# Reading a nanobody interface on a deazaflavin-dependent oxidoreductase

A lone phenylalanine sits on a beta strand at this site, among charged residues, small polar side chains and neighboring loops. It belongs to the target, a nitroreductase family deazaflavin-dependent oxidoreductase from Microbacteriaceae. Every structure and binding effect described here is computed, and none is measured.

Target sequence: MPMGRIKRGWLAFIKGGLNRATAASARSGVGPFALIRTTGRKSGRTFETPLVLAPVAGGFVCELTYGDGVNWYRNLVAAARRGDDGPIGFVEHRGREHPIDRIVPVPPEAGLAAFGGVRALILRALRRREFRFLHVVGGPDPRAVRGLPPL

Starting nanobody: EVQLLESGGGLVQAGDSLRLSCAASGRIFSINVMGWFRQAPGKEREFVAAINRYTGSTYYADSVKGRFTISRDNAKNTVYLQMNSLKPEDTAIYYCAASQSPFRAFYRREGVYNYWGQGTQVTVSS

Folding the sequences together gives this model.
């Protein structure tokens, strides 16, 4: 029985309310959340989604808590494939805006290392393995960060 | 938020030129494309031109191609619309607009622009 459809629908409903509260926290620059701004791949409208990110050389590492079927991720991938003019999305982190031009998969151990500390322990205990690197426009090549793919 | 302030409108004669400016302030790094729409009395607002802040790519409505030029000055967070060979049918309120969209197919659609100025009147007399 594919429980994912029901769970996905319920999560989308709850995320609507949680996203508003955590977006307000992220805008203040206080708390653990950043915002990712994406453009709807069908509608063309802007969406904001709170995320927990790890800053690294050249950008950010994120973990796909709700899997790869969530709208913000699908919008960003669509922009990377079909977007043909400028940044594919934007990250607001600690009150600063960062235009993003690339999203690539990251090996699980590199993703965990990017988070480090208690966050990495929690992610490992929860067996999280889906990490992505978000490259900031003009940022350095991430080759110097262990395990991250070259540009 | 992003705030957009238009300037440069006015009354001119047919055949004259006019340059509109739009200055952006606030969280400007989330702006990917800036553009111009116009609304003539009794008509729906229509796309005029757009420019991408990062790539410099430009887009024009067919009715203004060859006469209007959109440009940018990123140091001032400002875009310009140089309007040459003005015609009475160019008379409208001109609105500056901005969007983060990377999808060029949507740049002509007003619904994808998140931020709007208050507008500046351009009147072209015959």
């Amino acid at each position: 029985m594919p429980m994912g459809r029901i769970k996905r629908g319920w999560l989308a409903f709850i995320k609507g309310g949680l996203n508003r509260a955590t977006a307000a926290s992220a805008r203040s620059g206080v708390g653990p959340f950043a915002l990712i701004r994406t453009t709807g791949r069908k509608s063309g409208r802007t969406f904001e989604t709170p995320l927990v990110l790890a800053p690294v050389a050249g950008g950010f590492v994120c973990e796909l808590t709700y899997g790869d079927g969530v709208n913000w991720y699908r919008n960003l991938v669509a922009a990377a494939r079909r977007g043909d003019d400028g940044p594919i999305g934007f990250v607001e982190h600690r009150g600063r805006e960062h235009p993003i031009d690339r999203i690539v998969p990251v090996p699980p151990e590199a993703g965990l290392a990017a988070f480090g500390g208690v966050r990495a322990l929690i992610l490992r205990a929860l067996r999280r393995r889906e990490f992505r690197f978000l490259h900031v426009v003009g940022g350095p090549d991430p080759r110097a960060v262990r395990g991250l793919p070259p540009l | 938020e992003v705030q957009l302030l238009e300037s440069g409108g006015g009354l001119v004669q047919a055949g004259d030129s006019l340059r509109l400016s739009c200055a952006a302030s606030g969280r400007i790094f989330s702006i990917n494309v800036m553009g111009w729409f116009r609304q003539a009395p009794g008509k729906e607002r229509e796309f005029v031109a757009a420019i991408n802040r990062y790539t410099g790519s430009t887009y024009y409505a067919d009715s203004v191609k060859g006469r209007f030029t959109i440009s940018r000055d990123n140091a001032k967070n400002t875009v310009y619309l140089q309007m040459n060979s003005l015609k009475p049918e160019d008379t409208a309120i001109y609105y500056c607009a901005a969007s983060q969209s990377p999808f060029r197919a949507f740049y002509r659609r007003e619904g994808v622009y998140n931020y709007w100025g208050q507008g500046t009147q351009v009147t072209v007399s015959s």

Numbering runs sequentially along each chain rather than following an antibody scheme. Substitutions are always in the binder, mostly in its CDR1 and CDR3 loops, and the residues they touch are always the target's. Each mutant is built on the running best and compared with it.

## 1. Positions 102 and 112

This mutant has valine in place of Pro102 and threonine in place of Val112, both in CDR3. Pro102 packs on Thr39, Ala79 and Ile88, with backbone hydrogen bonds to Asp84 and Asp85; Val112 touches Gly44. Together the substitutions are predicted to help binding, and both are kept.

Val102 packs on Pro87 and Ile88, and its backbone bonds to Thr39 and Arg82. Thr112 still touches Gly44. Removing proline frees a backbone NH and may let the loop settle differently.

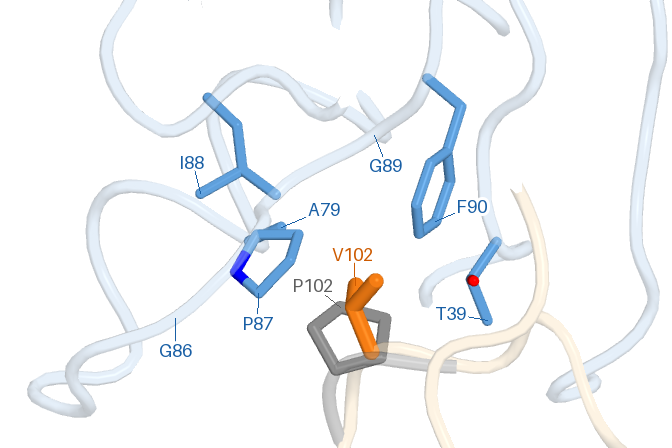
Valine in place of Pro102 near target Thr39, Pro87 and Ile88, with the old side chain gray, the new one orange and the target blue. Here and below, any dashes link polar atoms that lie close in one sampled model; the discussion ignores those that don't recur across predictions.

## 2. Positions 100 and 104

Next come histidine in place of Gln100, which hydrogen-bonds to Thr39 and Thr46, and lysine in place of Arg104, which forms a salt bridge with Asp84. The prediction is essentially no change from the running best, so neither is kept.

His100 only packs on Thr46, and Lys104 grazes Asp84. The lost polar contacts apparently contribute little here.

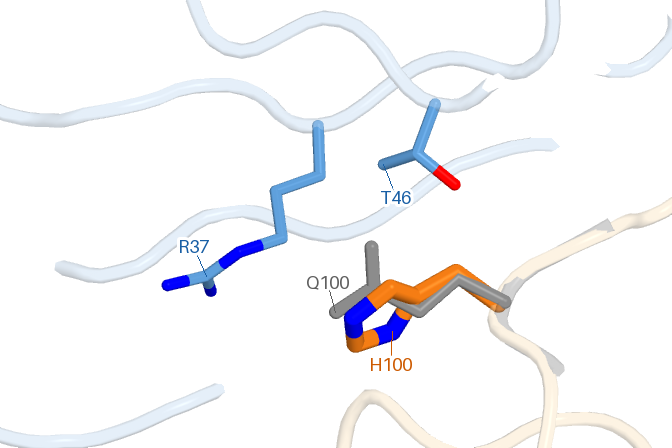
Histidine in place of Gln100, with target Arg37 and Thr46.

## 3. Positions 29, 104 and 105

CDR1 receives isoleucine in place of Phe29, which packs on Glu97. CDR3 receives lysine in place of Arg104, Asp84's partner, and glutamine in place of Ala105, which has no steady contact. The modelled outcome is an improvement, and all three carry forward.

Ile29 packs along Glu97, His98 and Pro99 and makes a backbone hydrogen bond to Glu97, while binder Ser30 gains a bond to Arg37. Lys104 and Gln105 make little contact, so a closer CDR1 fit is the likeliest explanation.

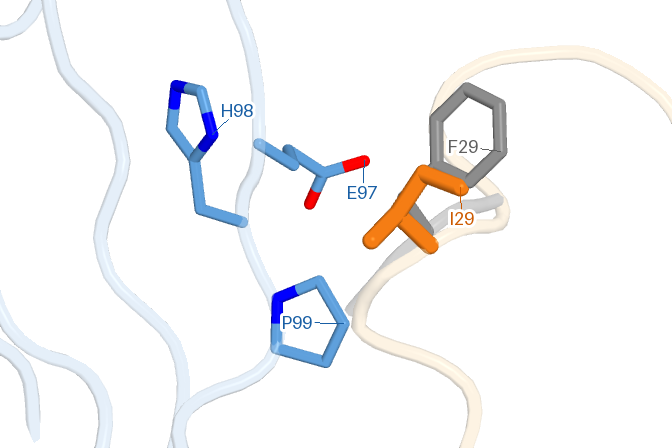
Isoleucine in place of Phe29, with target Glu97, His98 and Pro99.

## 4. Positions 101 and 114

Here we have arginine in place of Ser101, which brushes Thr39 and Gly44, and histidine in place of Asn114, which brushes Thr46. Predicted binding is far weaker than that of the running best.

No reliable bound arrangement emerges. Arginine may be too large for this position, though the histidine could also be responsible.

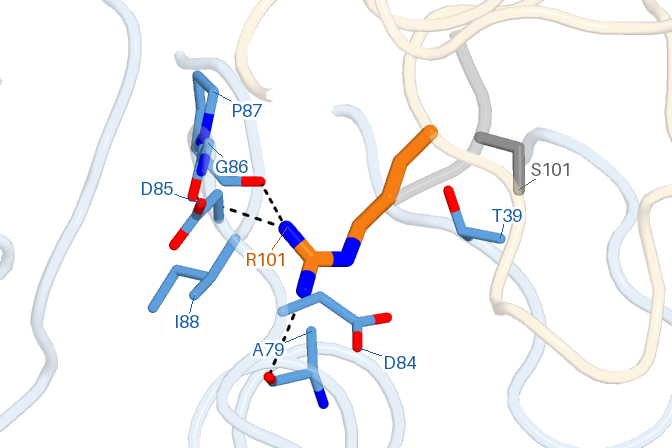
Arginine in place of Ser101, with target Thr39 and Asp84 through Ile88.

## 5. Positions 100 and 107

This mutant has histidine in place of Gln100, the partner of Thr39 and Thr46, and valine in place of Tyr107, which by now has no steady contact. One would expect it to bind more tightly, and it becomes the running best.

His100 packs on both Arg37 and Thr46. In the binder, Ser30 gains packing on Arg37 and Lys104 on Asp84, while Val107 stays clear. The ring may suit Arg37's flat guanidinium group, but mutant 2 carries it without benefit, so the surrounding residues probably matter.

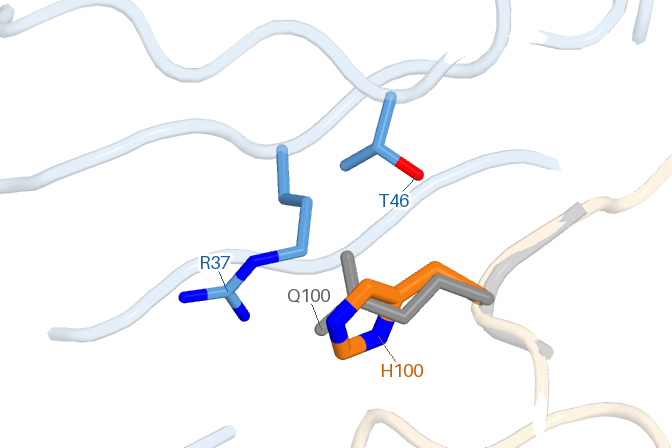
Histidine in place of Gln100 beside target Arg37 and Thr46.

## 6. Positions 28 and 30

CDR1 takes valine in place of Ile28, which skims Glu97, and glutamine in place of Ser30, which bonds to Arg37 and Glu97 and packs on Phe90. The pair is predicted to hurt binding.

Val28 still skims Glu97. Gln30 keeps the Arg37 bond but loses the one to Glu97, and binder Lys104 loses its salt bridge to Asp84. Serine's short hydroxyl side chain may bridge the two charged residues better.

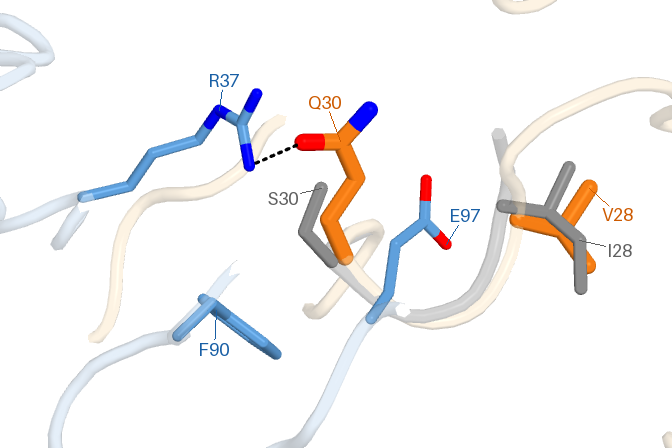
Glutamine in place of Ser30 and valine in place of Ile28, with target Arg37, Phe90 and Glu97.

## 7. Positions 29 and 103

We now put phenylalanine in place of Ile29, which lies along Glu97 to Pro99, and glycine in place of Phe103, which packs on Thr39, Arg41, Ala78, Ala79 and Arg82. The computed result is a large regression.

Phe29 touches only Glu97, and Gly103 scarcely reaches Arg82 and Asp84. Both positions lose packing, and new hydrogen bonds elsewhere apparently cannot compensate.

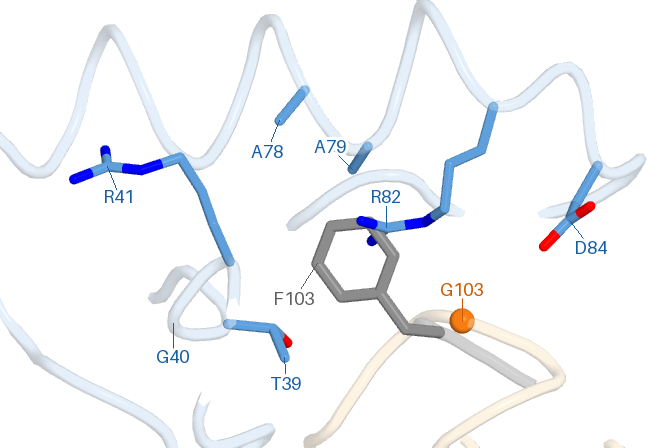
Glycine in place of Phe103, with target Thr39, Arg41, Ala78, Ala79 and Arg82.

## 8. Positions 29 and 100

Two starting residues return: phenylalanine in place of Ile29, on the Glu97 strand, and glutamine in place of His100, against Arg37 and Thr46. The predicted outcome is a steep decline.

Gln100 regains its hydrogen bonds, but Phe29 misses His98 and Pro99, and binder positions 30 and 100 both lose Arg37. This suggests that the fit across these strands matters more than glutamine's bonds.

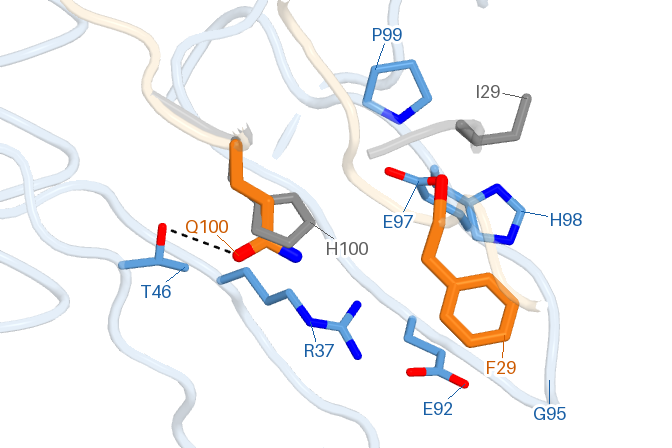
Phenylalanine in place of Ile29 and glutamine in place of His100, with target Arg37, Thr46 and Glu97 through Pro99.

## 9. Positions 103 and 106

This mutant has tyrosine in place of Phe103, which rests between Arg41 and the Ala79 helix, and methionine in place of Phe106, which covers the loop from Arg41 to Gly44. Its modelled binding is weaker than that of the running best.

Tyr103 keeps most of the packing and bonds to Ala79's backbone. Met106 touches only Gly44, and binder Lys104 loses its salt bridge. A flexible chain probably covers this loop less well than a flat ring.

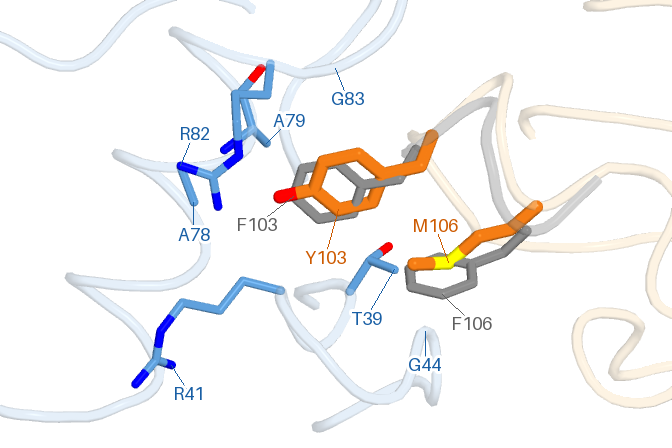
Tyrosine in place of Phe103 and methionine in place of Phe106, with target Arg41, Gly44, Ala79 and Arg82.

## 10. Positions 30 and 101

The substitutions are arginine in place of Ser30, which bridges Arg37 and Glu97, and proline in place of Ser101, lightly against Thr39 and Gly44. One would expect much weaker binding.

The model cannot place this binder confidently. Arginine could crowd and repel Arg37, and proline could distort CDR3.

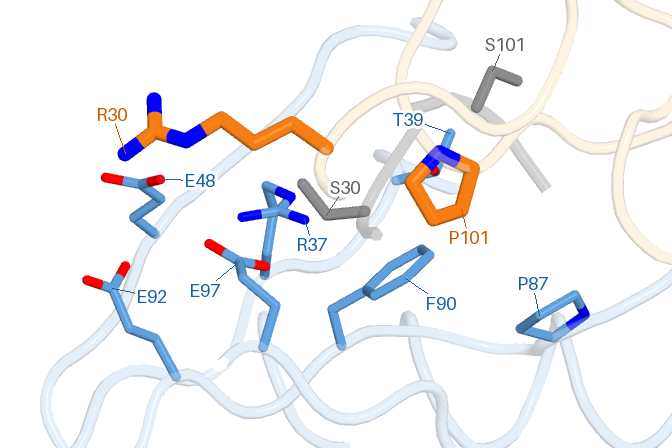
Arginine in place of Ser30 and proline in place of Ser101, with target Arg37, Thr39, Phe90 and Glu97.

## 11. Positions 27, 102 and 109

Here we have serine in place of binder Arg27, phenylalanine in place of Val102 and asparagine in place of Arg109. The old residues respectively form a salt bridge with Glu92, pack on Pro87 and Ile88, and bond to Ser43's backbone. The combination is predicted to hurt binding badly.

With no dependable structure, lost charge pairing and crowding at 102 both remain plausible.

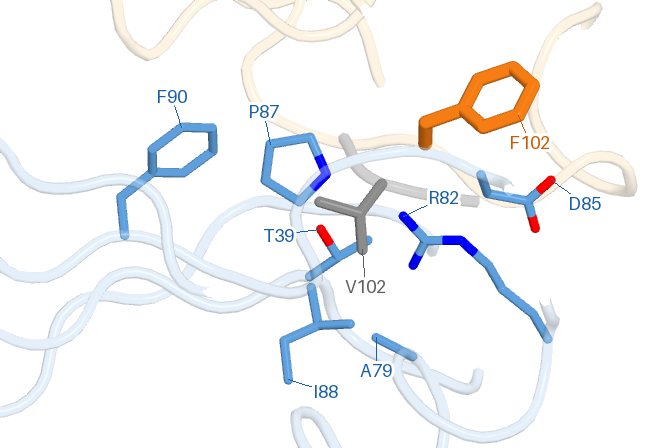
Phenylalanine in place of Val102, with target Thr39, Pro87, Ile88 and Phe90.

## 12. Positions 101 and 104

CDR3 takes alanine in place of Ser101, which brushes Thr39 and Gly44, and arginine in place of Lys104, which pairs with Asp84. No real change is predicted, so the running best stands.

Ala101 makes the same light contacts and Arg104 keeps the salt bridge. Preserving small size and positive charge seems sufficient.

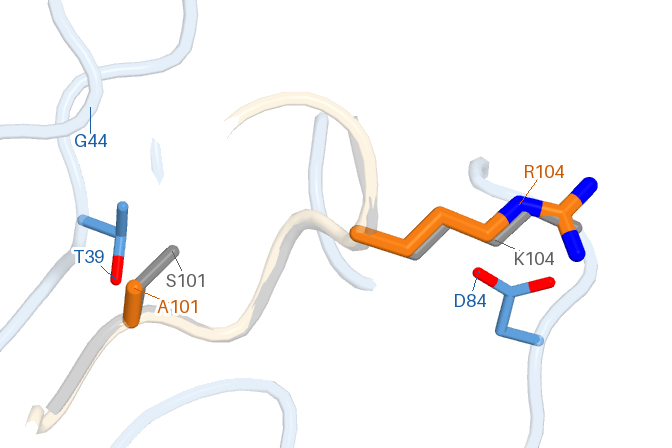
Arginine in place of Lys104 and alanine in place of Ser101, with target Thr39, Gly44 and Asp84.

## 13. Positions 27, 30 and 106

This mutant has leucine in place of binder Arg27, asparagine in place of Ser30 and arginine in place of Phe106. These positions engage Glu92, the Arg37–Glu97 pair and the Arg41 loop, respectively. The computed outcome is a sharp decline.

Its placement is uncertain. Leucine cannot form a salt bridge, and Arg106 might be repelled by Arg41 and Lys42.

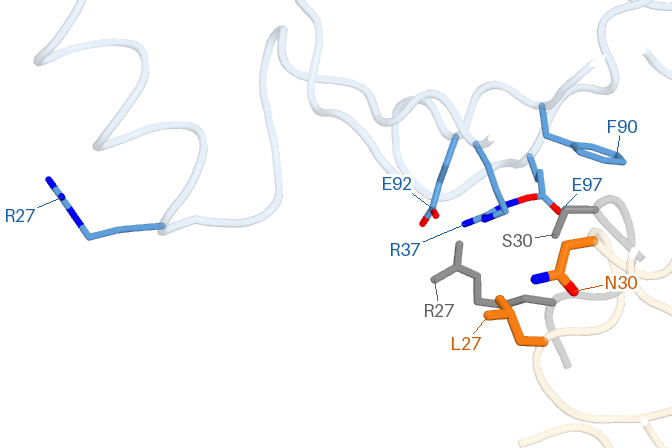
Asparagine in place of Ser30 and leucine in place of binder Arg27, with target Arg37, Glu92 and Glu97.

## 14. Positions 30 and 106

We put alanine in place of Ser30, the partner of Arg37 and Glu97, and leucine in place of Phe106, which spans Arg41 to Gly44. Predicted binding falls far below that of the running best.

Ala30, lacking a hydroxyl, retains only Phe90 packing, and Leu106 just grazes Gly40 and Gly44. Binder His100 also loses Arg37. Both patches probably contribute to the drop.

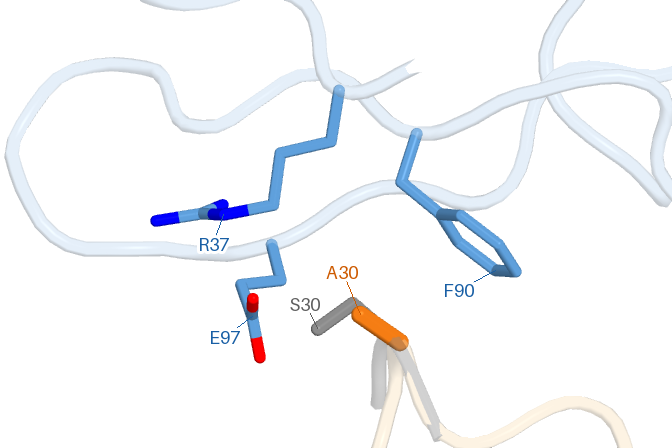
Alanine in place of Ser30, with target Arg37, Phe90 and Glu97.

## 15. Positions 100 and 106

Next are glutamate in place of His100, which packs on Arg37 and Thr46, and leucine in place of Phe106, on the Arg41 loop. One would expect far weaker binding.

No convincing complex results. Glutamate might seem a natural partner for Arg37, but the accompanying leucine obscures its own effect.

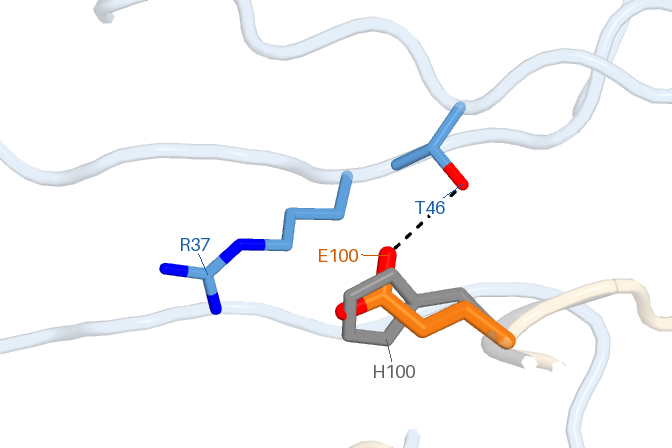
Glutamate in place of His100, with target Arg37 and Thr46.

## 16. Positions 27, 32 and 106

This mutant has threonine in place of binder Arg27, glycine in place of Asn32 and leucine in place of Phe106. The originals contact Glu92 and Glu97, Phe90, and the Arg41 loop, respectively. Together these are predicted to hurt binding severely.

The binding geometry is unresolved, perhaps because three contacting side chains shrink at once.

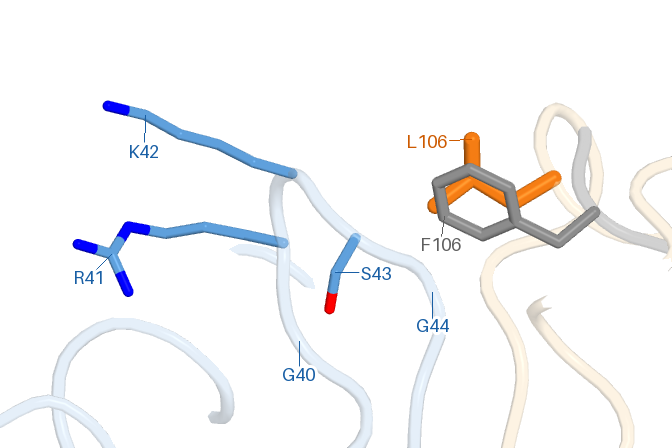
Leucine in place of Phe106, with target Gly40 through Gly44.

## 17. Positions 27 and 103

The substitutions are aspartate in place of binder Arg27, which pairs with Glu92, and glutamine in place of Phe103, which packs against the Ala79 helix. The prediction is a major regression.

There is no trustworthy structure to inspect. Aspartate may repel Glu92 and Glu97, while glutamine gives up a broad nonpolar face.

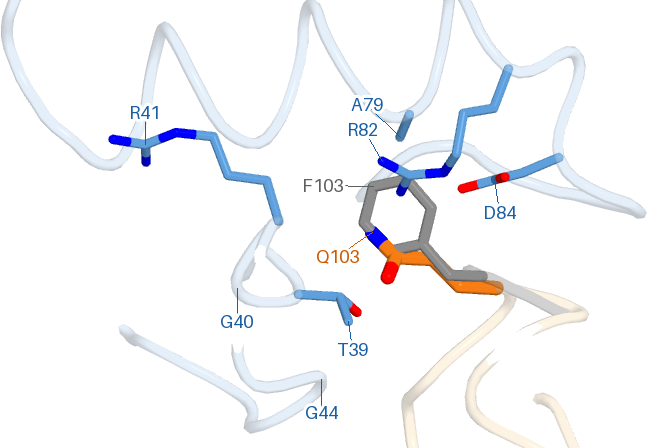
Glutamine in place of Phe103, with target Thr39, Arg41, Ala79 and Arg82.

## 18. Positions 27 and 54

Here we have glutamate in place of binder Arg27, Glu92's partner, and isoleucine in place of CDR2's Tyr54, which packs on Pro87 and Pro99. The modelled outcome is a large decline.

The binder finds no well-defined position. Charge reversal is a plausible cause, as is losing the aromatic ring against the prolines.

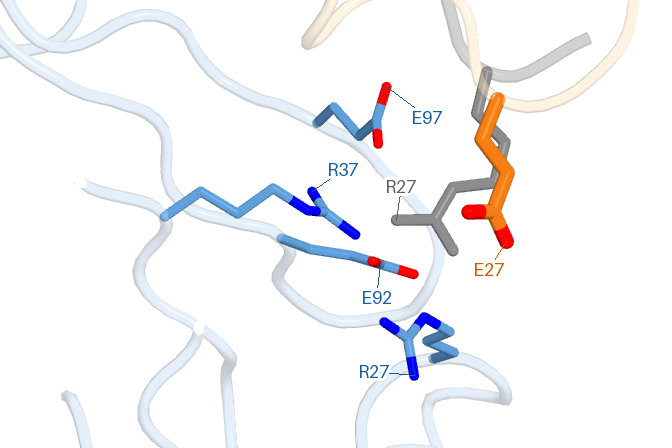
Glutamate in place of binder Arg27, with target Arg27, Arg37, Glu92 and Glu97.

## What this target wants from a binder

The best design overall is mutant 5, predicted to bind far better than the start, with a confidently modelled interface. It carries Ile29, His100, Val102, Lys104, Gln105, Val107 and Thr112.

Final sequence: EVQLLESGGGLVQAGDSLRLSCAASGRIISINVMGWFRQAPGKEREFVAAINRYTGSTYYADSVKGRFTISRDNAKNTVYLQMNSLKPEDTAIYYCAASHSVFKQFVRREGTYNYWGQGTQVTVSS

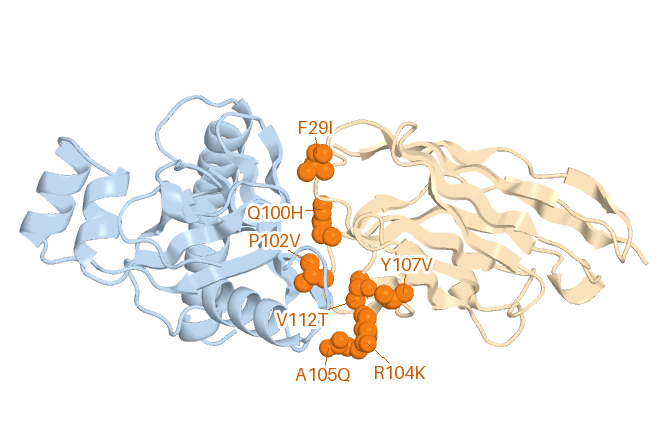
The final complex, with the target pale blue, the binder pale orange and the side chains that differ from the start as orange spheres.

Because every mutant combines substitutions, individual preferences remain inferences. In the binder's CDR1, the predictions favor arginine at 27 opposite Glu92, isoleucine at 29 along Glu97 to Pro99, and serine at 30 between Arg37 and Glu97. Binder Asn32 covers Phe90, and Tyr54 rests on the two prolines.

In CDR3, they favor histidine at 100 against Arg37 and Thr46, a small residue at 101, and valine at 102 against Pro87 and Ile88. Phenylalanines at 103 and 106 cover the Ala79 helix and the Arg41 loop, and either lysine or arginine at 104 pairs with Asp84.

The predictions argue against removing the positive charge at 27, restoring phenylalanine at 29, replacing Ser30, putting arginine or proline at 101, or giving up either CDR3 phenylalanine ring.